# Changing a minibinder against flagellar protein FlbD

Target, FlbD from Bacillota: MVELTNMNGVAFVLNSNLIETIELIPETKVTTTTGKYFLVKEKPEEIVQKVIVYNRKIFQNVIRTL

Starting binder, 82 residues: GKSSAKIDLFYEVAKDLIEFIKEILENIIETKGLEENDDVKEILKMLKEFQNIIETGDPKEIAKYFEELKQRVIRFLKQLSQ

Predicted starting complex, target first:
């Protein structure tokens, strides 16, 4: 899951498992594996980092119970 | 960098996850002495297979295996916490 901001400034949540590619042209275009796309305010590198942090946190939450 | 034009999300995230899981396993092996544990061996095998799958570049296959690997590792970690 990743929280993104559309061009109107409205936040929405996208299943990051659906994201295939991210392009800067000149807005950020997020293309899904289903062929749909979203234009968002976040920069491509920011989206990658959000997804990385999300996935690492899943493991870190479990590790803390050890 | 060179990913500013077009980023393959699963490729970038998968590389990070593989390294992160390796670090977790290395720590668990060292601290709990689990070098010969069957779950550890299975997860290491899955990591090697995932690296091969990433090289094919099929986003749907990468996404499916990525989820399977995450669930397998989470299951193992939860079993250790019991």

The site on FlbD includes a strand from Glu20 to Leu24, with Asn17 and Ile19 just before it, and a helical surface bearing Val48, Val51, Ile52, Asn55, Arg56, Phe59 and Val62. The binder meets it with an N-terminal loop and helices 1 and 3. All structures and binding effects here come from computation rather than experiment. Each mutant is made from the running best, initially the starting binder, and compared with it.

## K6R

Q: What effect does K6R have on affinity for the target?

A: It has no discernible effect on predicted affinity. In the binder's loop, Lys6 and Arg6 both lie against target Thr21 and Glu23, so either long, positive side chain seems to serve. Lys6 stays.

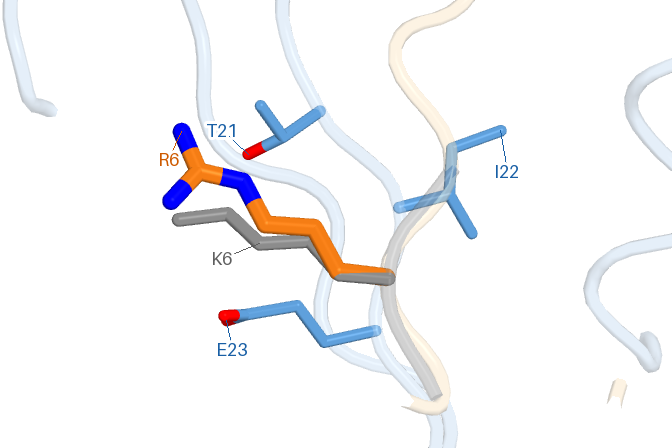
K6R, with the old side chain in gray, the new one in orange, and target Thr21, Ile22 and Glu23 in blue. Throughout, dashed lines are the polar contacts of just the one model drawn; some don't hold up in repeat predictions, and the text doesn't count them.

## A63R

Q: How does A63R alter the interaction with the target?

A: The predicted interaction is enhanced. Ala63, in binder helix 3, has no lasting target contact, whereas Arg63 hydrogen-bonds to the backbone of target Ile19. Arginine's reach to that backbone plausibly outweighs the lost contact between binder Pro59 and target Glu20. A63R is carried forward.

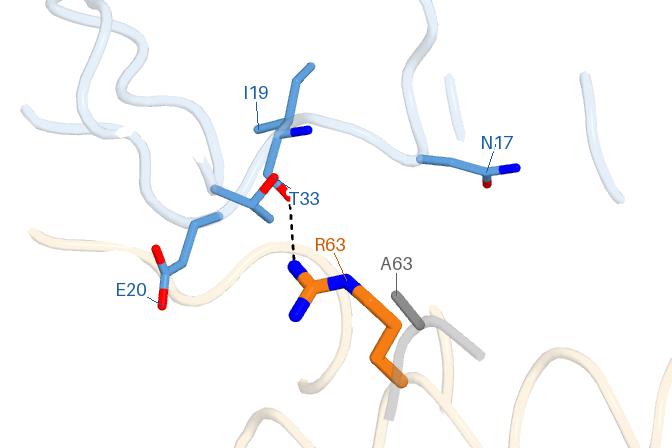
A63R with target Asn17, Ile19, Glu20 and Thr33.

## I7M

Q: Does I7M raise, lower or preserve binding?

A: It preserves predicted binding. In the binder's loop, Met7 keeps the backbone hydrogen bond with target Ile22 and the contact with Pro44, but loses Val48. Binder Leu9 gains contact with target Ile22, perhaps compensating. The running best is unchanged.

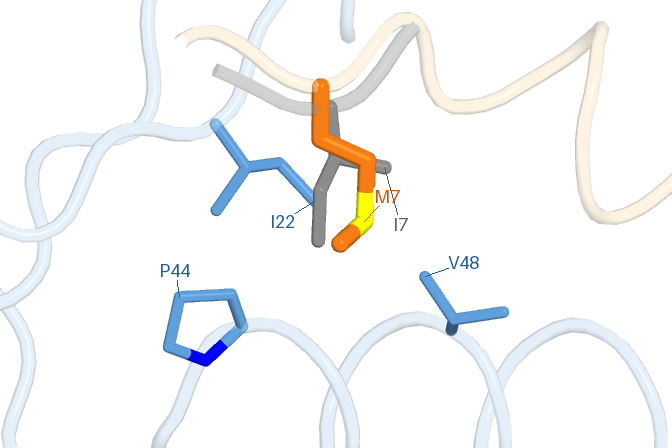
I7M with target Ile22, Pro44 and Val48.

## K6R/F20E/T31K

Q: What does K6R/F20E/T31K do to affinity?

A: Predicted affinity decreases, and the mutant is dropped. Phe20, in binder helix 1, rests on target Arg56, Phe59 and Gln60. Glu20 adds a salt bridge to that arginine but loses the glutamine. Binder Arg6 keeps the lysine's contacts, position 31 has no steady partner either way, and Arg63 loses its bond to target Ile19. Giving up aromatic packing is a likely cost, although F20E is not tested alone.

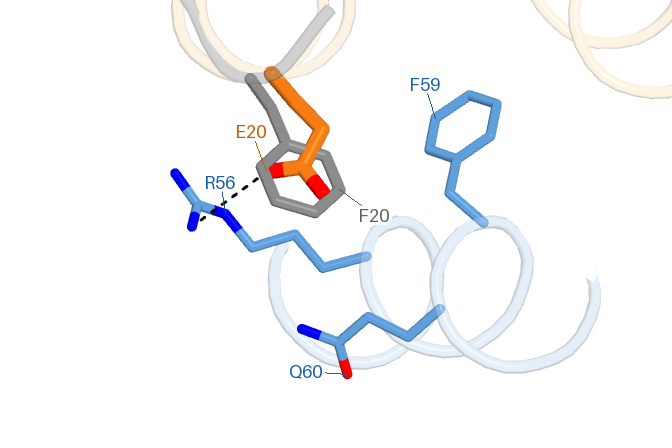
F20E with target Arg56, Phe59 and Gln60.

## I21V

Q: How does I21V affect the interaction?

A: The modelled interaction is enhanced, and I21V joins the running best. Ile21, in binder helix 1, sits against target Phe59, while the smaller valine only grazes it. The contacts do not explain the gain.

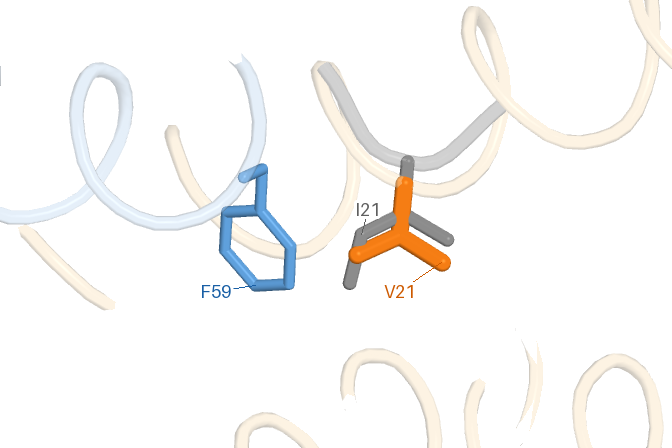
I21V with target Phe59.

## F10Y

Q: Is binding raised, lowered or preserved by F10Y?

A: It is predicted to be preserved. Phe10, in binder helix 1, lies against target Ser16 and Asn17, whereas Tyr10 only brushes these and Ile19. The added hydroxyl finds no steady partner in this mutant, which is set aside.

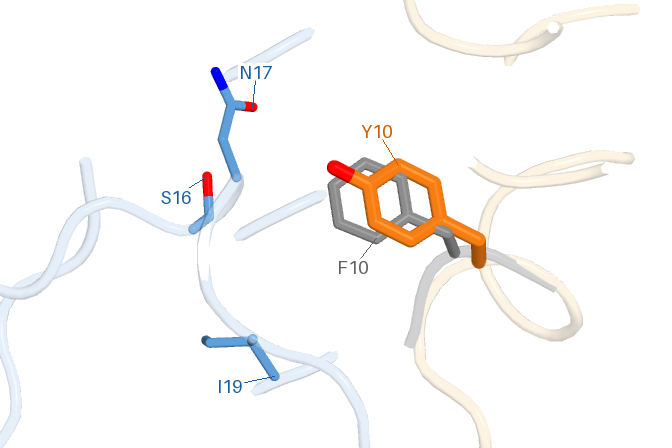
F10Y with target Ser16, Asn17 and Ile19.

## I24L

Q: What is the effect of I24L on affinity?

A: Computed affinity decreases. Ile24, in binder helix 1, touches target Phe59 and Ile63, but leucine keeps only the latter. Binder Lys78 also loses target Val62. Since the two side chains are isomers, the position of the branch probably governs the fit. Ile24 stays.

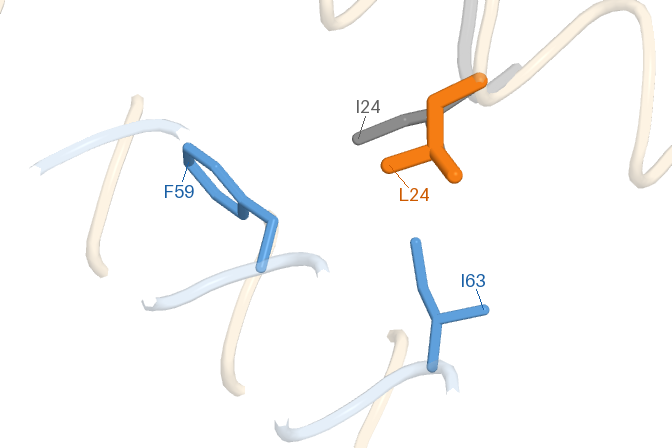
I24L with target Phe59 and Ile63.

## I7M/F10Y/I74L

Q: How does I7M/F10Y/I74L alter the interaction?

A: The predicted interaction is enhanced, and all three changes are carried forward. Binder Tyr10 now hydrogen-bonds to target Asn17, replacing phenylalanine's packing there and at Ser16. Binder Met7 retains target Ile22 and Pro44, and Leu74, in binder helix 3, retains target Ile58 and Phe59. Elsewhere, binder Glu12 gains contact with target Val48, while binder Asp8 comes near the similarly negative target Glu20.

I7M and F10Y each looked neutral in earlier mutants, and I74L is not tested alone, so no single change can take the credit.

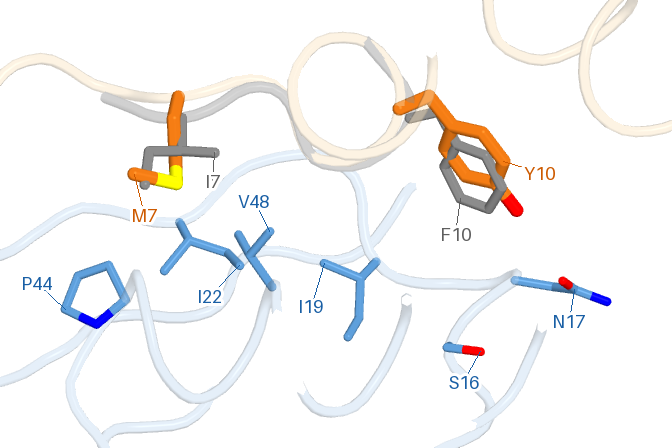
I7M and F10Y with target Ser16, Asn17, Ile19, Ile22, Pro44 and Val48.

## S81A

Q: Does S81A raise, lower or preserve binding?

A: It preserves computed binding. Ser81, at the end of binder helix 3, touches target Thr65, while alanine only skims Thr65 and Leu66. Binder Asp8 is also no longer close to target Glu20. The serine hydroxyl appears dispensable, but with nothing gained, Ser81 stays.

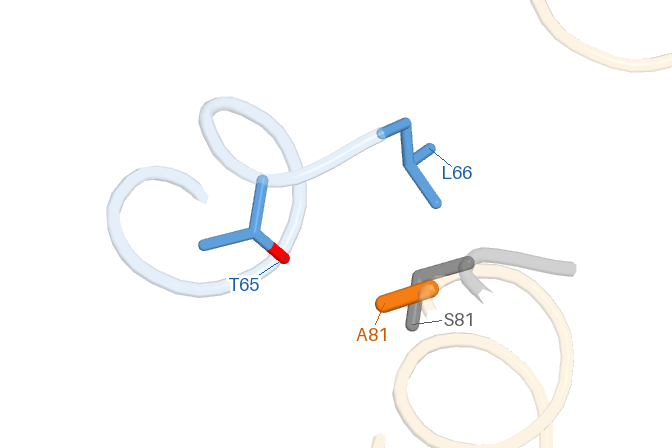
S81A with target Thr65 and Leu66.

## A5G

Q: What effect does A5G have on affinity?

A: No discernible effect is predicted. Ala5, in the binder's loop, has only glancing contact with target Ile22 and Glu23. Glycine forms a backbone hydrogen bond with target Leu24, and binder Asp8 parts from target Glu20. Glycine's extra flexibility may offset these apparent benefits. Ala5 stays.

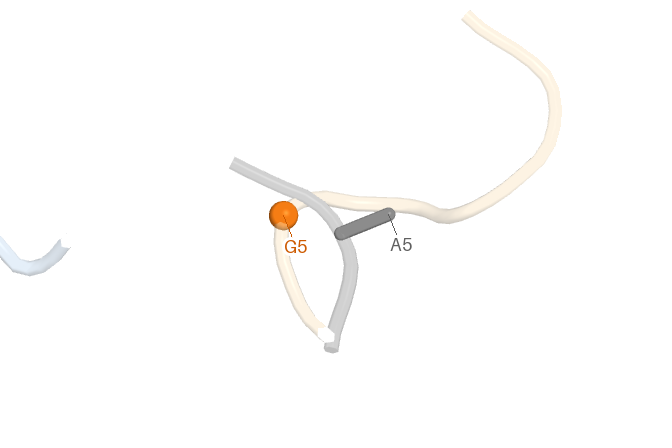
A5G, with no target residue near enough to be drawn.

## L17M/K60R/K70R

Q: How does L17M/K60R/K70R affect the interaction?

A: The predicted interaction is diminished, so none of these changes is kept. Met17, in binder helix 1, still meets target Phe59. In binder helix 3, position 60 remains without a steady partner, and Arg70 keeps lysine's hydrogen bond to target Asn55 and contact with Phe59. Binder Val21 gains contact with that ring too. These contacts reveal neither the cause nor the change responsible.

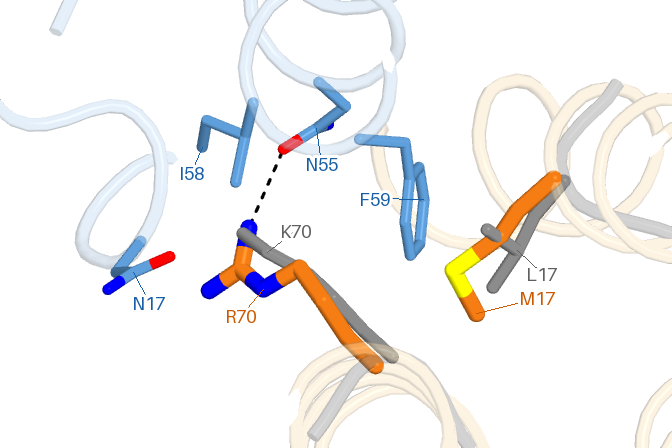
K70R and L17M with target Asn17, Asn55, Ile58 and Phe59.

## E12A

Q: Is binding raised, lowered or preserved by E12A?

A: Modelled binding is preserved. In binder helix 1, Glu12 and Ala12 both touch target Val48, suggesting that this nonpolar contact needs no carboxylate. Binder Met7 loses target Pro44 without evident cost. Glu12 stays.

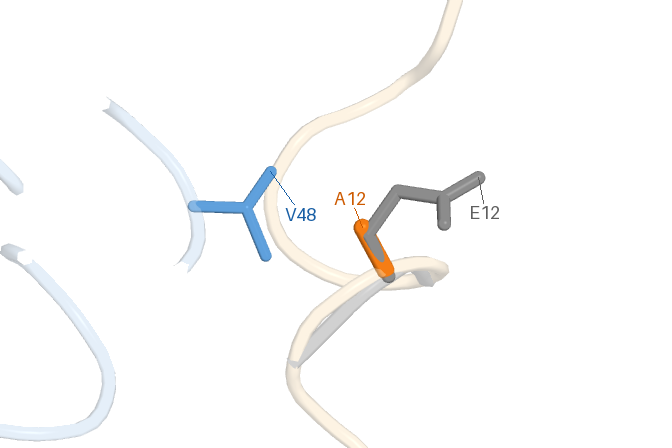
E12A with target Val48.

## M7F/E12L/K78V

Q: What does M7F/E12L/K78V do to affinity?

A: Predicted affinity decreases, and the running best stands. Binder Phe7 keeps target Pro44 and the backbone bond with target Ile22, but no longer nestles against that isoleucine. Binder Leu12 still meets target Val48. In binder helix 3, Val78 scarcely reaches target Val62, where lysine rested. A rigid ring at 7 or a shorter side chain at 78 could loosen the packing, but their effects cannot be separated.

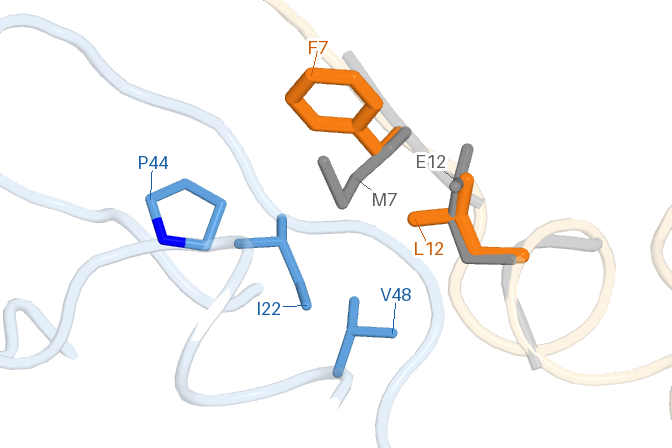
M7F and E12L with target Ile22, Pro44 and Val48.

## L17M/I53L/K60R

Q: How does L17M/I53L/K60R alter the interaction?

A: The computed interaction is diminished, and the mutant is dropped. Binder Met17 keeps target Phe59, while binder positions 53, in helix 2, and 60 have no steady target contact before or after. Binder Val13 loses target Ile52, binder Val21 gains target Phe59, and binder Asp8 leaves target Glu20. L17M and K60R have now shared two setbacks, which casts suspicion on them without isolating either.

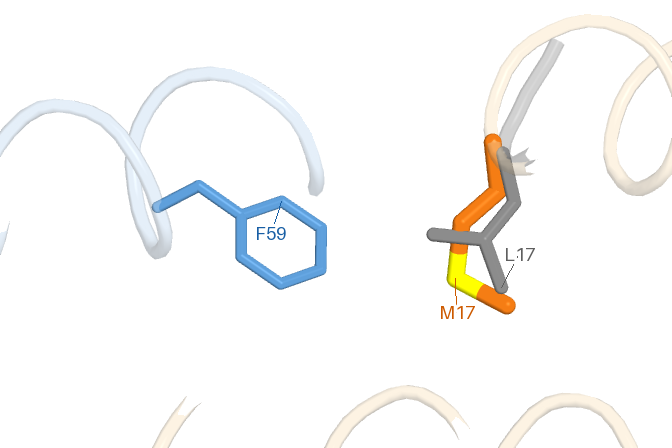
L17M with target Phe59.

## K70L

Q: Does K70L raise, lower or preserve binding?

A: It lowers predicted binding sharply. Binder Leu70 still lies against target Phe59 but cannot make lysine's hydrogen bond to Asn55. Binder Tyr10 also loses its bond to target Asn17, and binder Met7 its packing against target Ile22.

New contacts from binder Val21 and Leu74 to target Phe59 and Val62, respectively, do not compensate, nor does separating binder Asp8 from target Glu20. Lysine probably suits this spot because it offers both a nonpolar stem and a hydrogen-bonding tip. Lys70 stays.

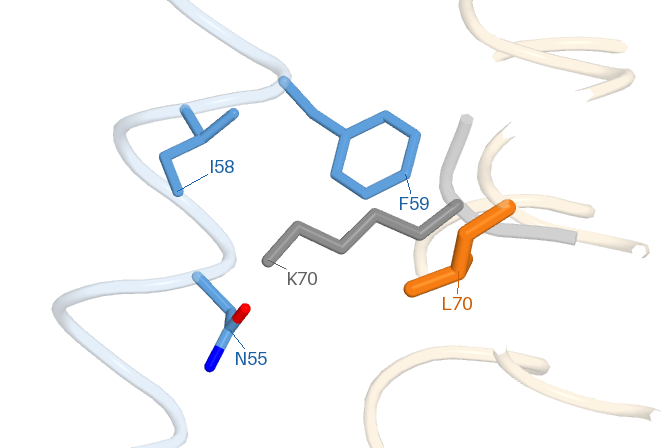
K70L with target Asn55, Ile58 and Phe59.

## K60R/E67L/R72K

Q: What is the effect of K60R/E67L/R72K on affinity?

A: Affinity is predicted to decrease, and these helix 3 changes are discarded. Binder Arg60 gains a salt bridge with target Glu20, and binder Leu67 settles against target Asn17, which glutamate only grazed. Position 72 has no steady partner either way.

Binder Leu9 gains target Ile22, and binder Tyr10 shifts its hydrogen bonding to the backbone of target Ser16 and Asn17. Binder Arg63, however, loses its bond to target Ile19. That loss may outweigh the additions, though it cannot be traced to one change.

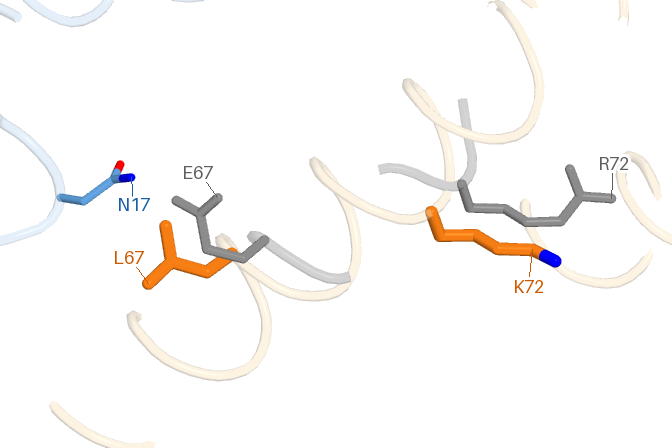
E67L and R72K with target Asn17.

## L9N

Q: How does L9N affect the interaction?

A: The predicted interaction is greatly diminished. Leu9, at the start of binder helix 1, sits among target Ile19, Val48 and Val51 and forms a backbone hydrogen bond with Glu20. Asparagine loses all of these and touches only target Ile22. Binder Met7 also loses its backbone bond and its packing. A polar amide seems ill suited to this hydrophobic patch, where leucine probably anchors the neighboring loop. Leu9 stays.

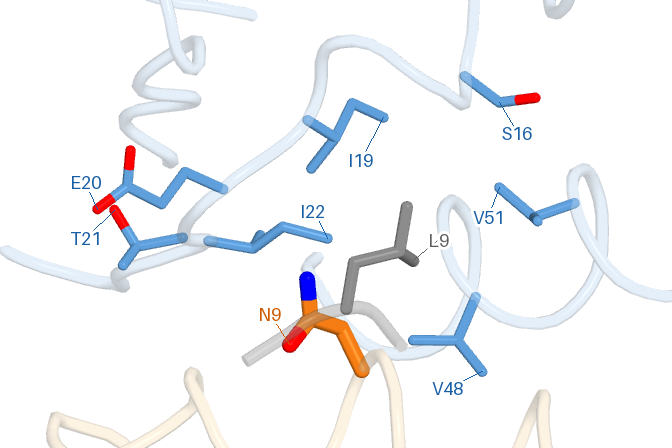
L9N with target residues including Ile19, Glu20, Ile22, Val48 and Val51.

## F66Q

Q: Is binding raised, lowered or preserved by F66Q?

A: Predicted binding is lowered. Phe66, in binder helix 3, leans on target Asn55, whereas glutamine finds no lasting contact. Binder Leu9 loses its backbone bond with target Glu20, and binder Met7 its packing against target Ile22.

Binder Glu67 gains a hydrogen bond to target Asn17, binder Lys70 adds packing against target Asn55, and binder Asp8 leaves target Glu20, yet these fall short. The ring may help seat the wider interface. Phe66 stays.

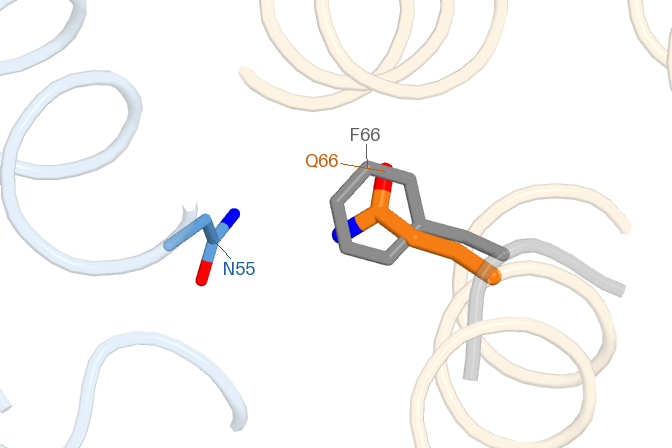
F66Q with target Asn55.

## The final design

The overall best is A63R/I21V/I7M/F10Y/I74L, which is predicted to bind far better than the starting binder and has a confidently modelled interface.

Final sequence: GKSSAKMDLYYEVAKDLIEFVKEILENIIETKGLEENDDVKEILKMLKEFQNIIETGDPKEIRKYFEELKQRVLRFLKQLSQ

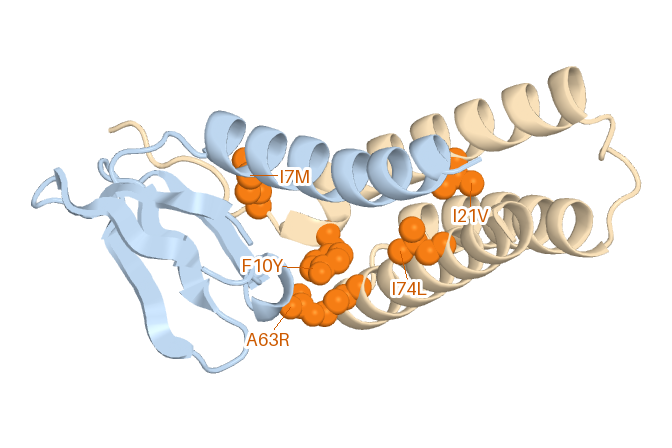
The final complex, with the target in pale blue, the binder in pale orange and the side chains that differ from the start as orange spheres.

## What FlbD wants from a binder

Near the target's strand, the predictions favor a hydrophobic leucine at binder position 9, with backbone hydrogen bonds from positions 7 and 9 to target Ile22 and Glu20. Isoleucine or methionine serves at 7. Arginine at 63 helps, apparently by reaching the backbone of target Ile19. Tyrosine at 10 and leucine at 74 are favored only as part of a combination.

Along the target's helical surface, the predictions favor binder Lys70 and Phe66 against target Asn55, and nonpolar side chains around target Phe59: isoleucine at 24, the smaller valine at 21 and probably phenylalanine at 20. Binder positions 5, 6, 12 and 81 tolerate the single changes tried.

The predictions argue most strongly against polar asparagine at 9 and nonpolar leucine at 70, and also against glutamine at 66 and leucine at 24. They caution against trading established contacts for a salt bridge as well, since both mutants that gain one also lose binder Arg63's bond to the target backbone and are expected to bind less well.